# Reading a minibinder's interface with a Pseudomonas DUF695 protein

The surface that the binder covers on its target, a DUF695 domain-containing protein from Pseudomonas, combines loops, a short piece of strand and helical segments, with aromatic and acidic side chains among them. The 83-residue minibinder meets it with a helix and several loops.

Target sequence: MSKISIASAVPTNDLDIAKFLHQRFKMSLMGSQKKLSMGEKGFFYTCDLFGNDHVEREKDIRDIVSFFRNKKSPLLFLEIDDDQDWGDLDPENLSEFSISEDEMINTLDSSKGLYE

Starting binder: MRELKRREIEVKGFVVAIVRVIEEPDGKVEVTVRLRRAGAGPDEVIAEETYVIQVVSGIPVDPVIYSFLRIRARYFIKERLAR

Backbone model:
Amino acid sequence: MSKISIASAVPTNDLDIAKFLHQRFKMSLMGSQKKLSMGEKGFFYTCDLFGNDHVEREKDIRDIVSFFRNKKSPLLFLEIDDDQDWGDLDPENLSEFSISEDEMINTLDSSKGLYE
Amino acid sequence: MRELKRREIEVKGFVVAIVRVIEEPDGKVEVTVRLRRAGAGPDEVIAEETYVIQVVSGIPVDPVIYSFLRIRARYFIKERLAR
Repeated sequence: MSKISIASAVPTNDLDIAKFLHQRFKMSLMGSQKKLSMGEKGFFYTCDLFGNDHVEREKDIRDIVSFFRNKKSPLLFLEIDDDQDWGDLDPENLSEFSISEDEMINTLDSSKGLYE
Repeated sequence: MRELKRREIEVKGFVVAIVRVIEEPDGKVEVTVRLRRAGAGPDEVIAEETYVIQVVSGIPVDPVIYSFLRIRARYFIKERLAR
């Protein structure tokens, strides 16, 4: 199964994005700003994609993508197997686990109209 | 027998071509793929593999297949084709 982590692809101080994370995901505003300022190392959303809460996790990811697209702010998505741990990854090689935003959305879209 | 709308997945300069998908009772899915380099012809196959994936009841099958294959392709590329 798949684990997903999301960060801003570039460091940003955009308060609207920080407020979005605060309001949507109950993160502290200061914590959200810190994660966003870290860019690719500031992962602000992490989930197991294909658990019993898949519908909620899909909506979470779509909301993030929609908001960042509106702000024209690029995202980084990482994907690993469920038998891997985020803490065990080499931080200098994280890009080897990256997937594109288009591939993230294409994966979510492959189930549209089949189960909903 | 399952027919997928996407039959190819691109991973790190390689293409995973999905040849066959068979859904079994109890949520198991058998997937046969062929791996090739991006830009290579479809007959320039590096490997053909068959996997069995357990899919949780109520979860859409297609996105699980795509995610599983991306992960396995990365593993295969790293271990077998890193040169």

All structures and outcomes here are predictions from a model, and none has been checked by experiment. Each mutant is compared with the parent, meaning the best design so far. Residues belong to the binder unless identified as the target's.

## The helix and its neighboring strand and loops

Problem: Early in the helix, P63 rests against target F50, T107 and S111. What's the likely effect of P63->E?

Solution: Likely a large loss in binding, so the parent stays. The mutant has no reliable docked position, perhaps because this uncharged patch accommodates a compact ring better than a carboxylate.

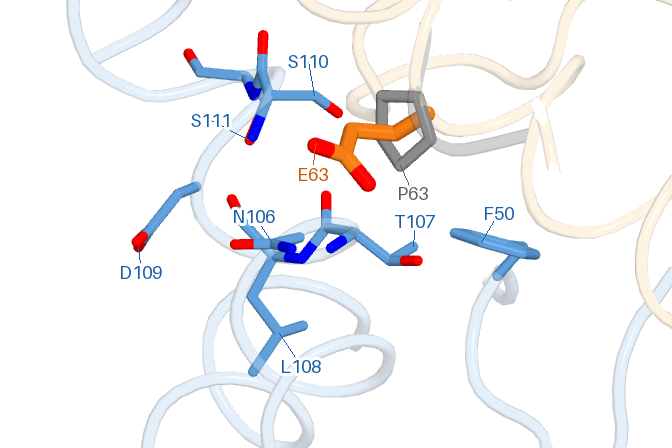
P63->E is overlaid on the parent's pose, with the old side chain gray, the new one orange and target residues, including F50, T107 and S111, blue. Each close-up shows one of several predicted models, with close polar atoms joined by dashes; the text follows the consensus of the predictions, so the two can differ.

Problem: Helix residue R70 forms salt bridges with target E79 and E103 and a hydrogen bond with target T107. Is binding lower or higher after R70->N?

Solution: Much lower, by prediction, and the change is dropped. No dependable pose emerges. Short, neutral asparagine presumably cannot link the two acids.

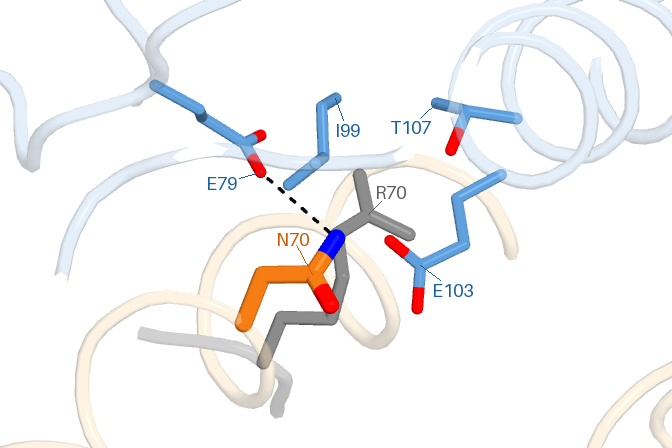
R70->N is shown with target E79, E103 and T107.

Problem: Loop residue V56 touches target M1, while helix residue S67 hydrogen-bonds to target S2 and E79 and lies against target F50. Is binding enhanced by V56->R with S67->M?

Solution: No, predicted binding is greatly diminished, and the parent stands. The mutant cannot be placed with confidence. Methionine may crowd a site suited to a small hydroxyl, but this pair alone cannot assign blame.

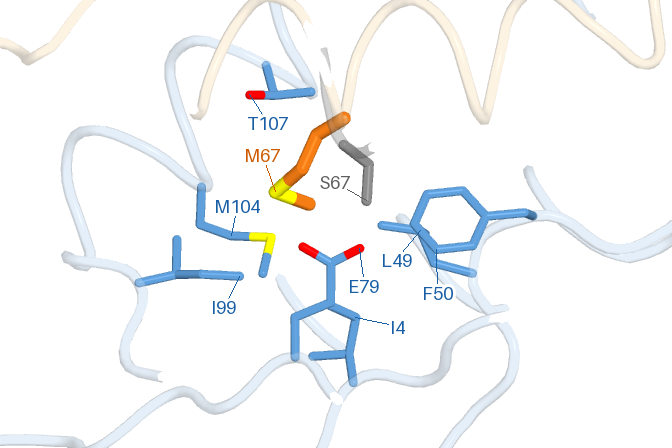
S67->M appears among target F50, E79, M104 and T107.

Problem: Strand residue Q54 only grazes target M1, and helix residue Y75 has no lasting target contact. What's the likely effect of Q54->M with Y75->K?

Solution: Likely a gain in binding, and both changes enter the parent. K75 forms a salt bridge with target D81, while M54 remains marginal. Nearby, I59 gains target G51 and H54 as P60 loses the latter. The new charge pair is a plausible cause, though neither change is tested alone.

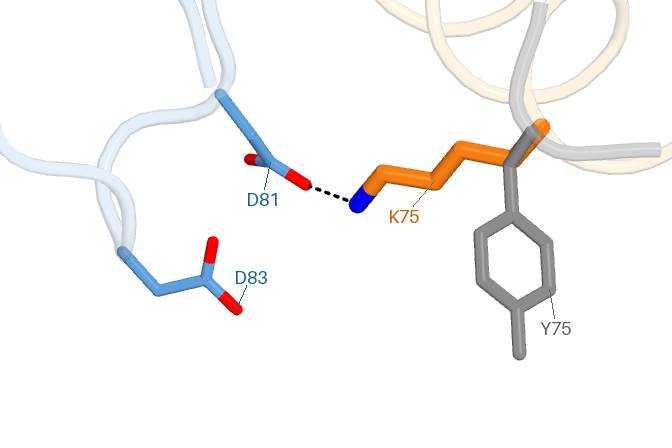
Y75->K is shown beside target D81 and D83.

Problem: In this parent, loop residue K12 brushes target S95 and E96, and helix residue V64 sits against target M1 and F50. Is binding lower or higher after K12->R with V64->M?

Solution: Far lower in the model, so neither is kept. R12 contacts target E96 and hydrogen-bonds to its backbone, while M64 retains valine's partners. These contacts explain neither the loss nor which change causes it.

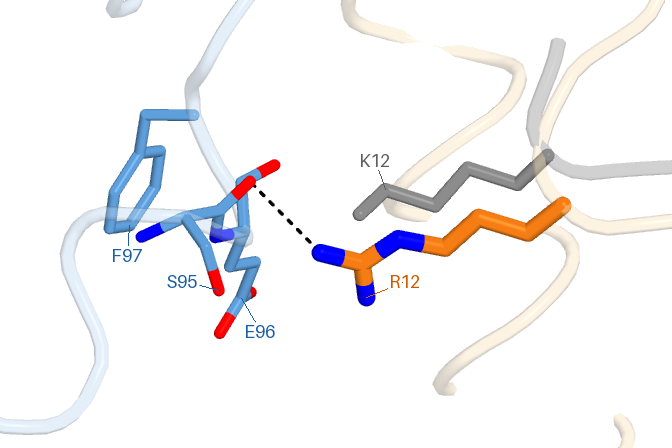
K12->R appears with target S95, E96 and F97.

Problem: Helix residue Y66 leans on target S110. Is binding enhanced by Y66->V?

Solution: No, it is predicted to be essentially unaltered, and tyrosine stays. V66 touches target T107. R6 and R70 lose their salt bridges to target E103, while R2 gains target Y115 and R70 gains target I99. These shifts may roughly cancel.

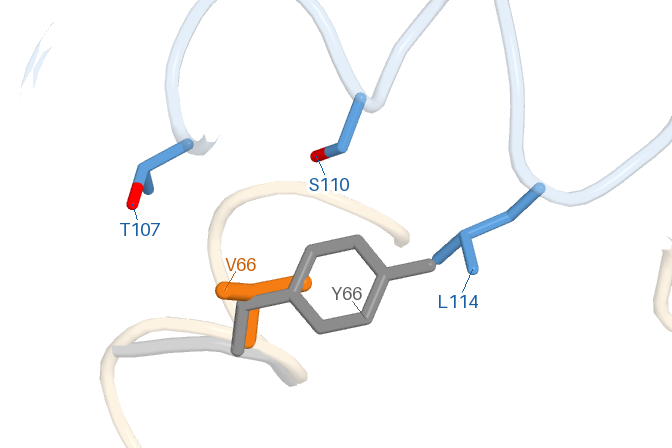
Y66->V is shown near target T107, S110 and L114.

Problem: S67 hydrogen-bonds to target S2 and E79, and I71, a helical turn away, lies across target S2, E79, I80 and D81. What's the likely effect of S67->N with I71->L?

Solution: Likely a large loss in binding, leaving the parent in place. The model finds no convincing complex. Both mutants that enlarge S67 fare badly, suggesting limited room there, although each carries a second change.

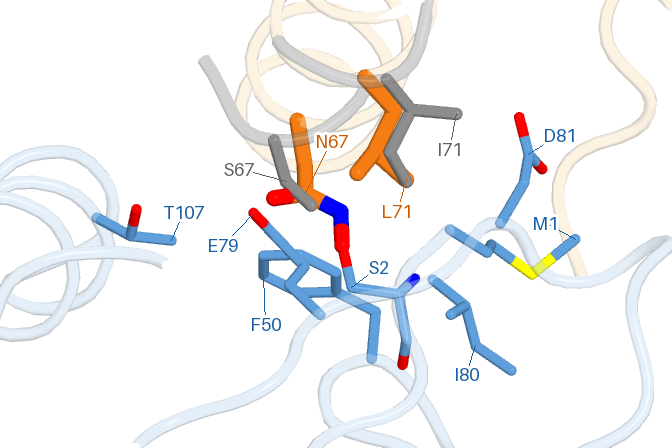
S67->N and I71->L appear with target S2, F50, E79 and D81.

## The loop before the helix and the helix face

Problem: Loop residue V56 now makes only glancing contact with target F50 and N52. Is binding lower or higher after V56->R alone?

Solution: Higher, as modelled, and this mutant becomes the parent. R56 hydrogen-bonds to the backbone of target F50, and K12 gains hydrogen bonds to target S98. A polar residue may suit this edge better than valine. The result also casts suspicion on S67->M in the earlier pair, though the parents differ.

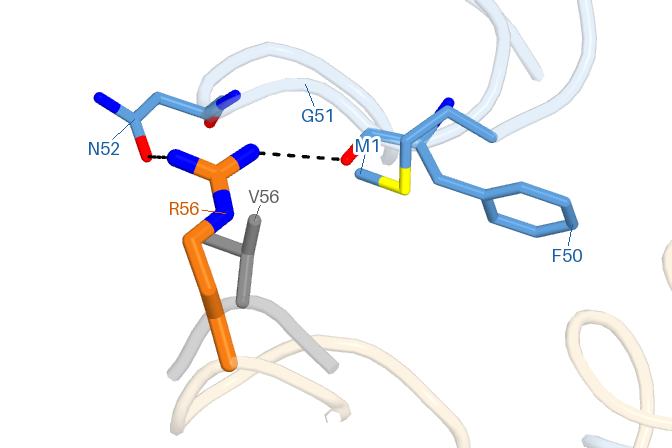
V56->R is shown by target F50, G51 and N52.

Problem: Loop residue P60 nestles against target H54 and S111. Helix residue R74 hydrogen-bonds to the backbone of target E79 and E96 and rests on target F97. Is binding enhanced by P60->D with R74->L?

Solution: No, computed binding is sharply diminished, and the pair is discarded. No trustworthy pose remains. Aspartate brings negative charge toward an acidic target, and leucine's side chain cannot hydrogen-bond, so either could be responsible.

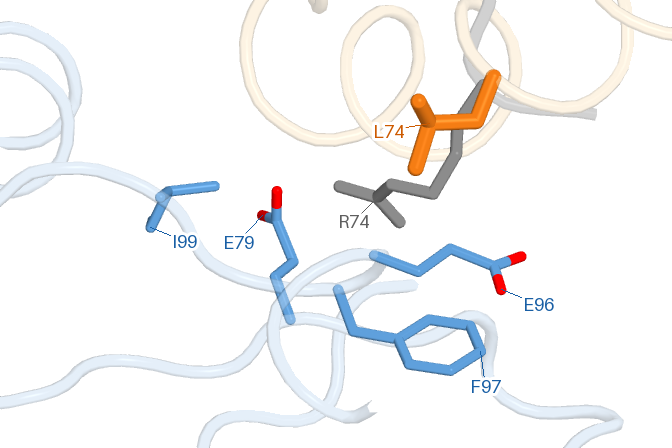
R74->L is overlaid on the parent's pose near target E79, E96 and F97.

Problem: I71 spans target S2, E79, I80 and D81. What's the likely effect of I71->N?

Solution: Likely no real change in binding, so isoleucine remains. N71 hydrogen-bonds to the backbone of target M1 and D81, possibly offsetting reduced packing and the lost bond between S67 and target S2.

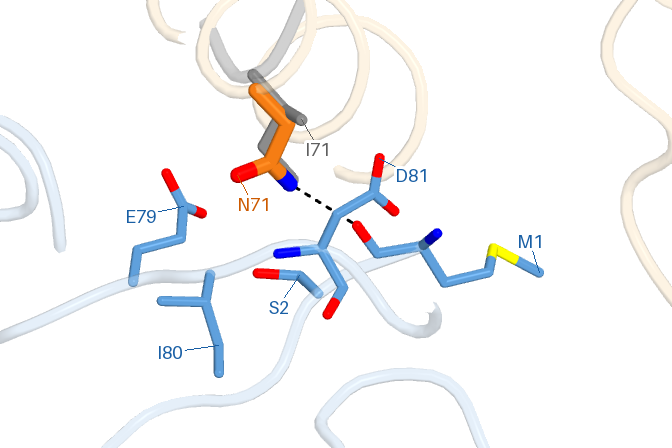
I71->N appears with target M1, E79 and D81.

Problem: Near the start of the helix, D62 presses against target S110. Is binding lower or higher after D62->G?

Solution: Much higher, according to the prediction, and G62 joins the parent. Its backbone hydrogen-bonds to target S110. The binder's N-terminal loop also gains contacts, with R2 on target Y115, L4 on target L114 and a backbone hydrogen bond between E3 and target E116. Removing a negative side chain may let the target's tail settle closer.

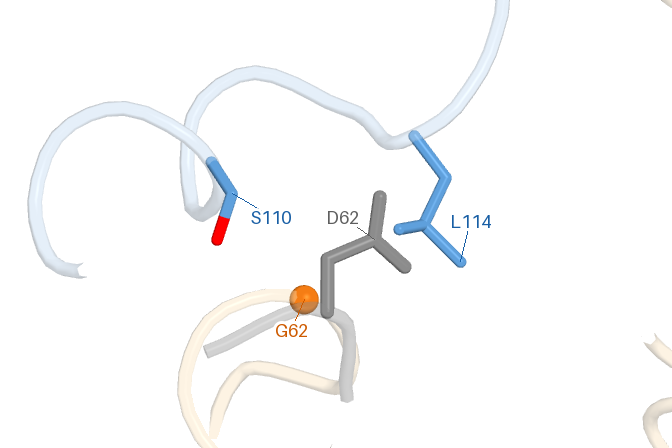
D62->G is shown with target S110 and L114.

Problem: In the new parent, I71 contacts target S2, E79 and D81. Is binding enhanced by I71->R?

Solution: No, it is expected to be diminished, and the change is set aside. R71 forms a salt bridge with target D81 and bonds to the backbone of target M1. However, K75 loses its packing against target D81 and its bridge to target D83, so the neighboring positive charges may compete.

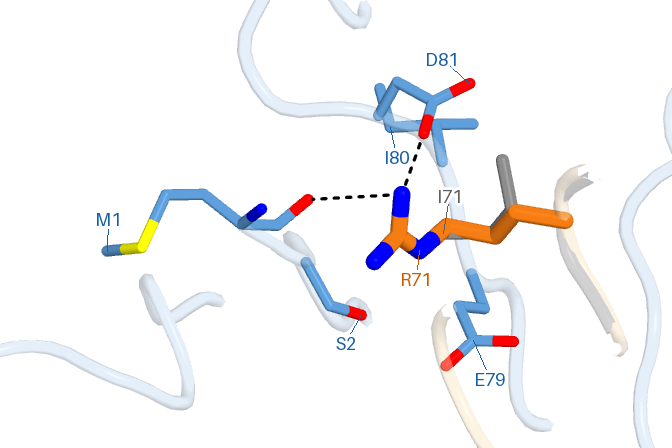
I71->R appears beside target M1, E79 and D81.

Problem: P63 now sits among target F50, T107, S110 and S111. What's the likely effect of P63->N?

Solution: Likely a large loss in binding, so proline is retained. N63 hydrogen-bonds to the backbone of target L108, S110 and S111, but E3, R6 and K12 each lose a polar link to the target. The new bonds apparently cannot replace proline's fit and rigidity.

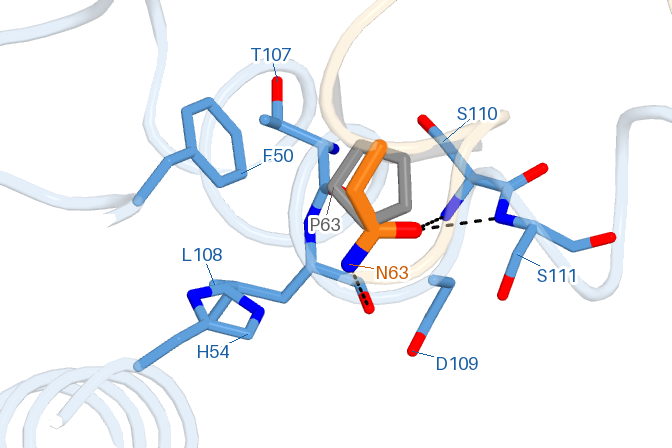
P63->N is shown among target F50, L108, S110 and S111.

## Around the target's tail and F50 loop

Problem: Loop residue K5 runs along target G113 through E116, sharing a backbone hydrogen bond with target L114. Is binding lower or higher after K5->L?

Solution: Lower in the model, and lysine stays. L5 touches target S110 and G113 through Y115, but the backbone bond disappears, as does that between E3 and target E116. Lysine may align the two segments better by favoring the tail's acidic end.

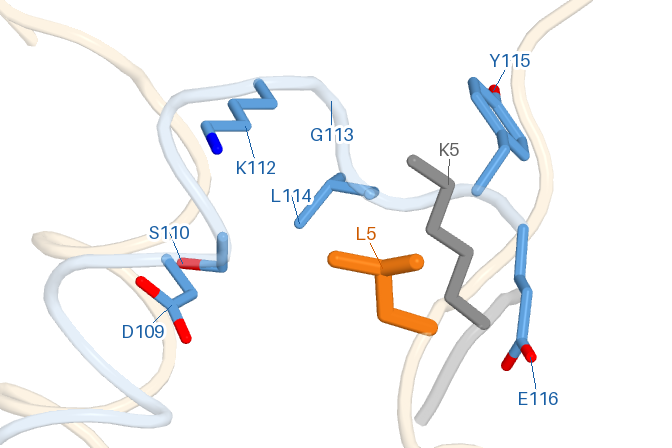
K5->L appears along target G113, L114, Y115 and E116.

Problem: In the same loop, R2 lies against target Y115. Is binding enhanced by R2->M?

Solution: No, predicted binding is diminished, so the parent holds. M2 shifts to target L114, and E3 and K5 lose their backbone bonds to the tail. Arginine against the aromatic ring may help keep these segments in register.

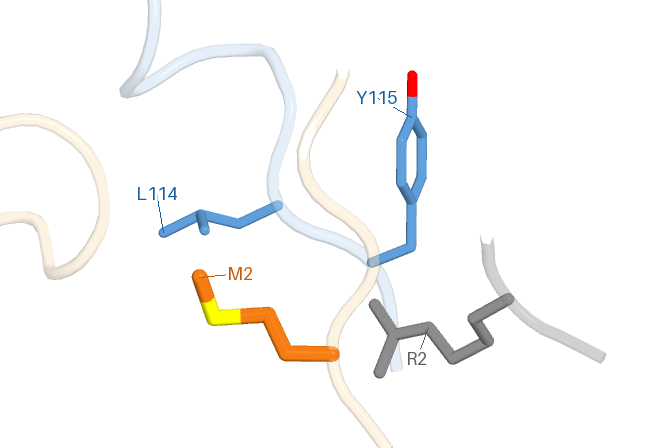
R2->M is shown near target L114 and Y115, with the parent overlaid on the mutant's pose.

Problem: Back on the helix, P63 fits against target F50, T107, S110 and S111. What's the likely effect of P63->R?

Solution: Likely a large loss in binding, and the change is rejected. R63 hydrogen-bonds to target H54 and pairs with target E58, but also approaches the positive charge of target R62. E3, K5 and R6 lose contacts. Acidic, neutral and basic replacements all fare badly, suggesting that proline's shape is what counts.

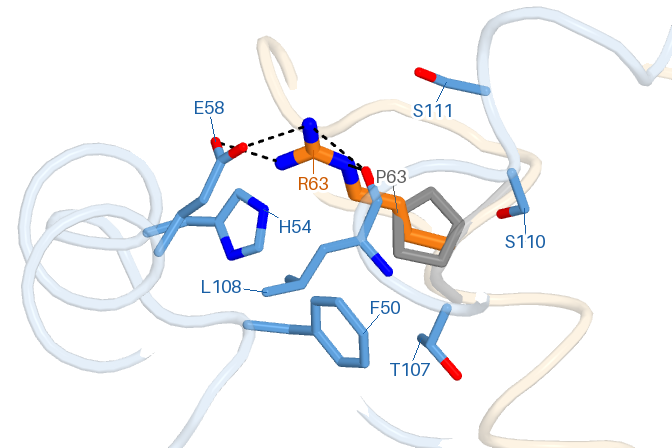
P63->R appears with target F50, H54, E58 and L108.

Problem: Loop residue R56 now hydrogen-bonds to target N52. Is binding lower or higher after R56->S?

Solution: Neither; predicted binding is essentially the same, and arginine stays. S56 makes no persistent target contact, so arginine's hydrogen bond seems dispensable in this parent. The earlier gain may owe more to replacing valine with something polar.

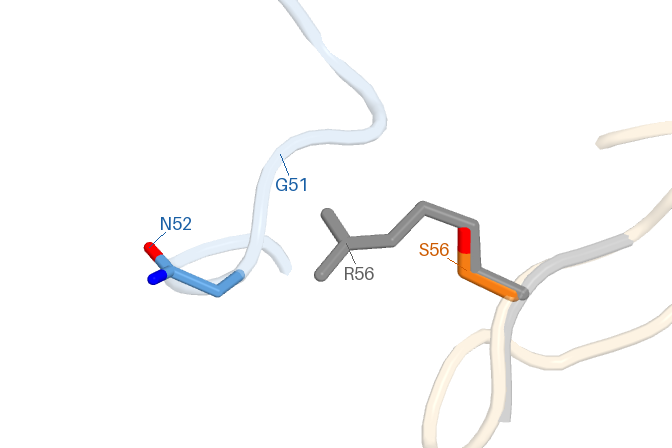
R56->S is shown beside target G51 and N52.

## The whole interface

The best design carries Q54->M, V56->R, D62->G and Y75->K. It is predicted to bind far better than the start, with a confidently modelled interface.

Final binder: MRELKRREIEVKGFVVAIVRVIEEPDGKVEVTVRLRRAGAGPDEVIAEETYVIMVRSGIPVGPVIYSFLRIRARKFIKERLAR

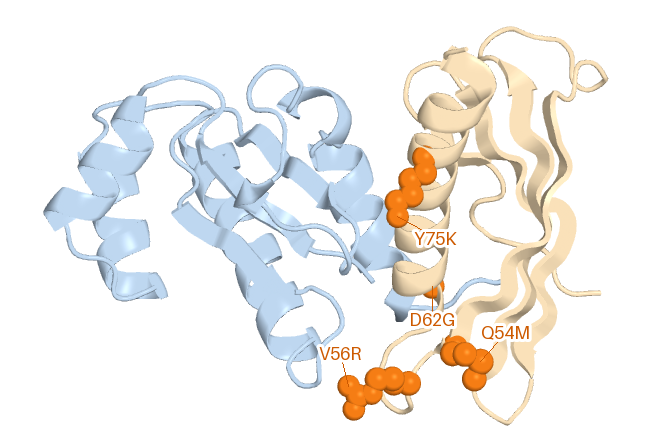
The final complex shows the target in pale blue and the binder in pale orange, with side chains that differ from the start as orange spheres.

The predictions favor a helix with proline at 63 against target F50 and arginine at 70 between target E79 and E103. They favor glycine over aspartate at 62, where the backbone meets target S110, and long basic side chains at 2 and 5 along the target's tail. Paired changes give less certain support to small, polar S67, to K75 beside target D81 and D83, and to keeping K12, P60, V64 and R74.

There is more freedom at 56, where arginine or serine serves, at 66, which accepts valine, and at 71, which tolerates asparagine. The predictions argue against replacing P63, shortening R70, placing arginine at 71 beside K75, or making positions 2 and 5 hydrophobic. An added hydrogen bond or salt bridge is worth weighing against the contacts that it disturbs elsewhere.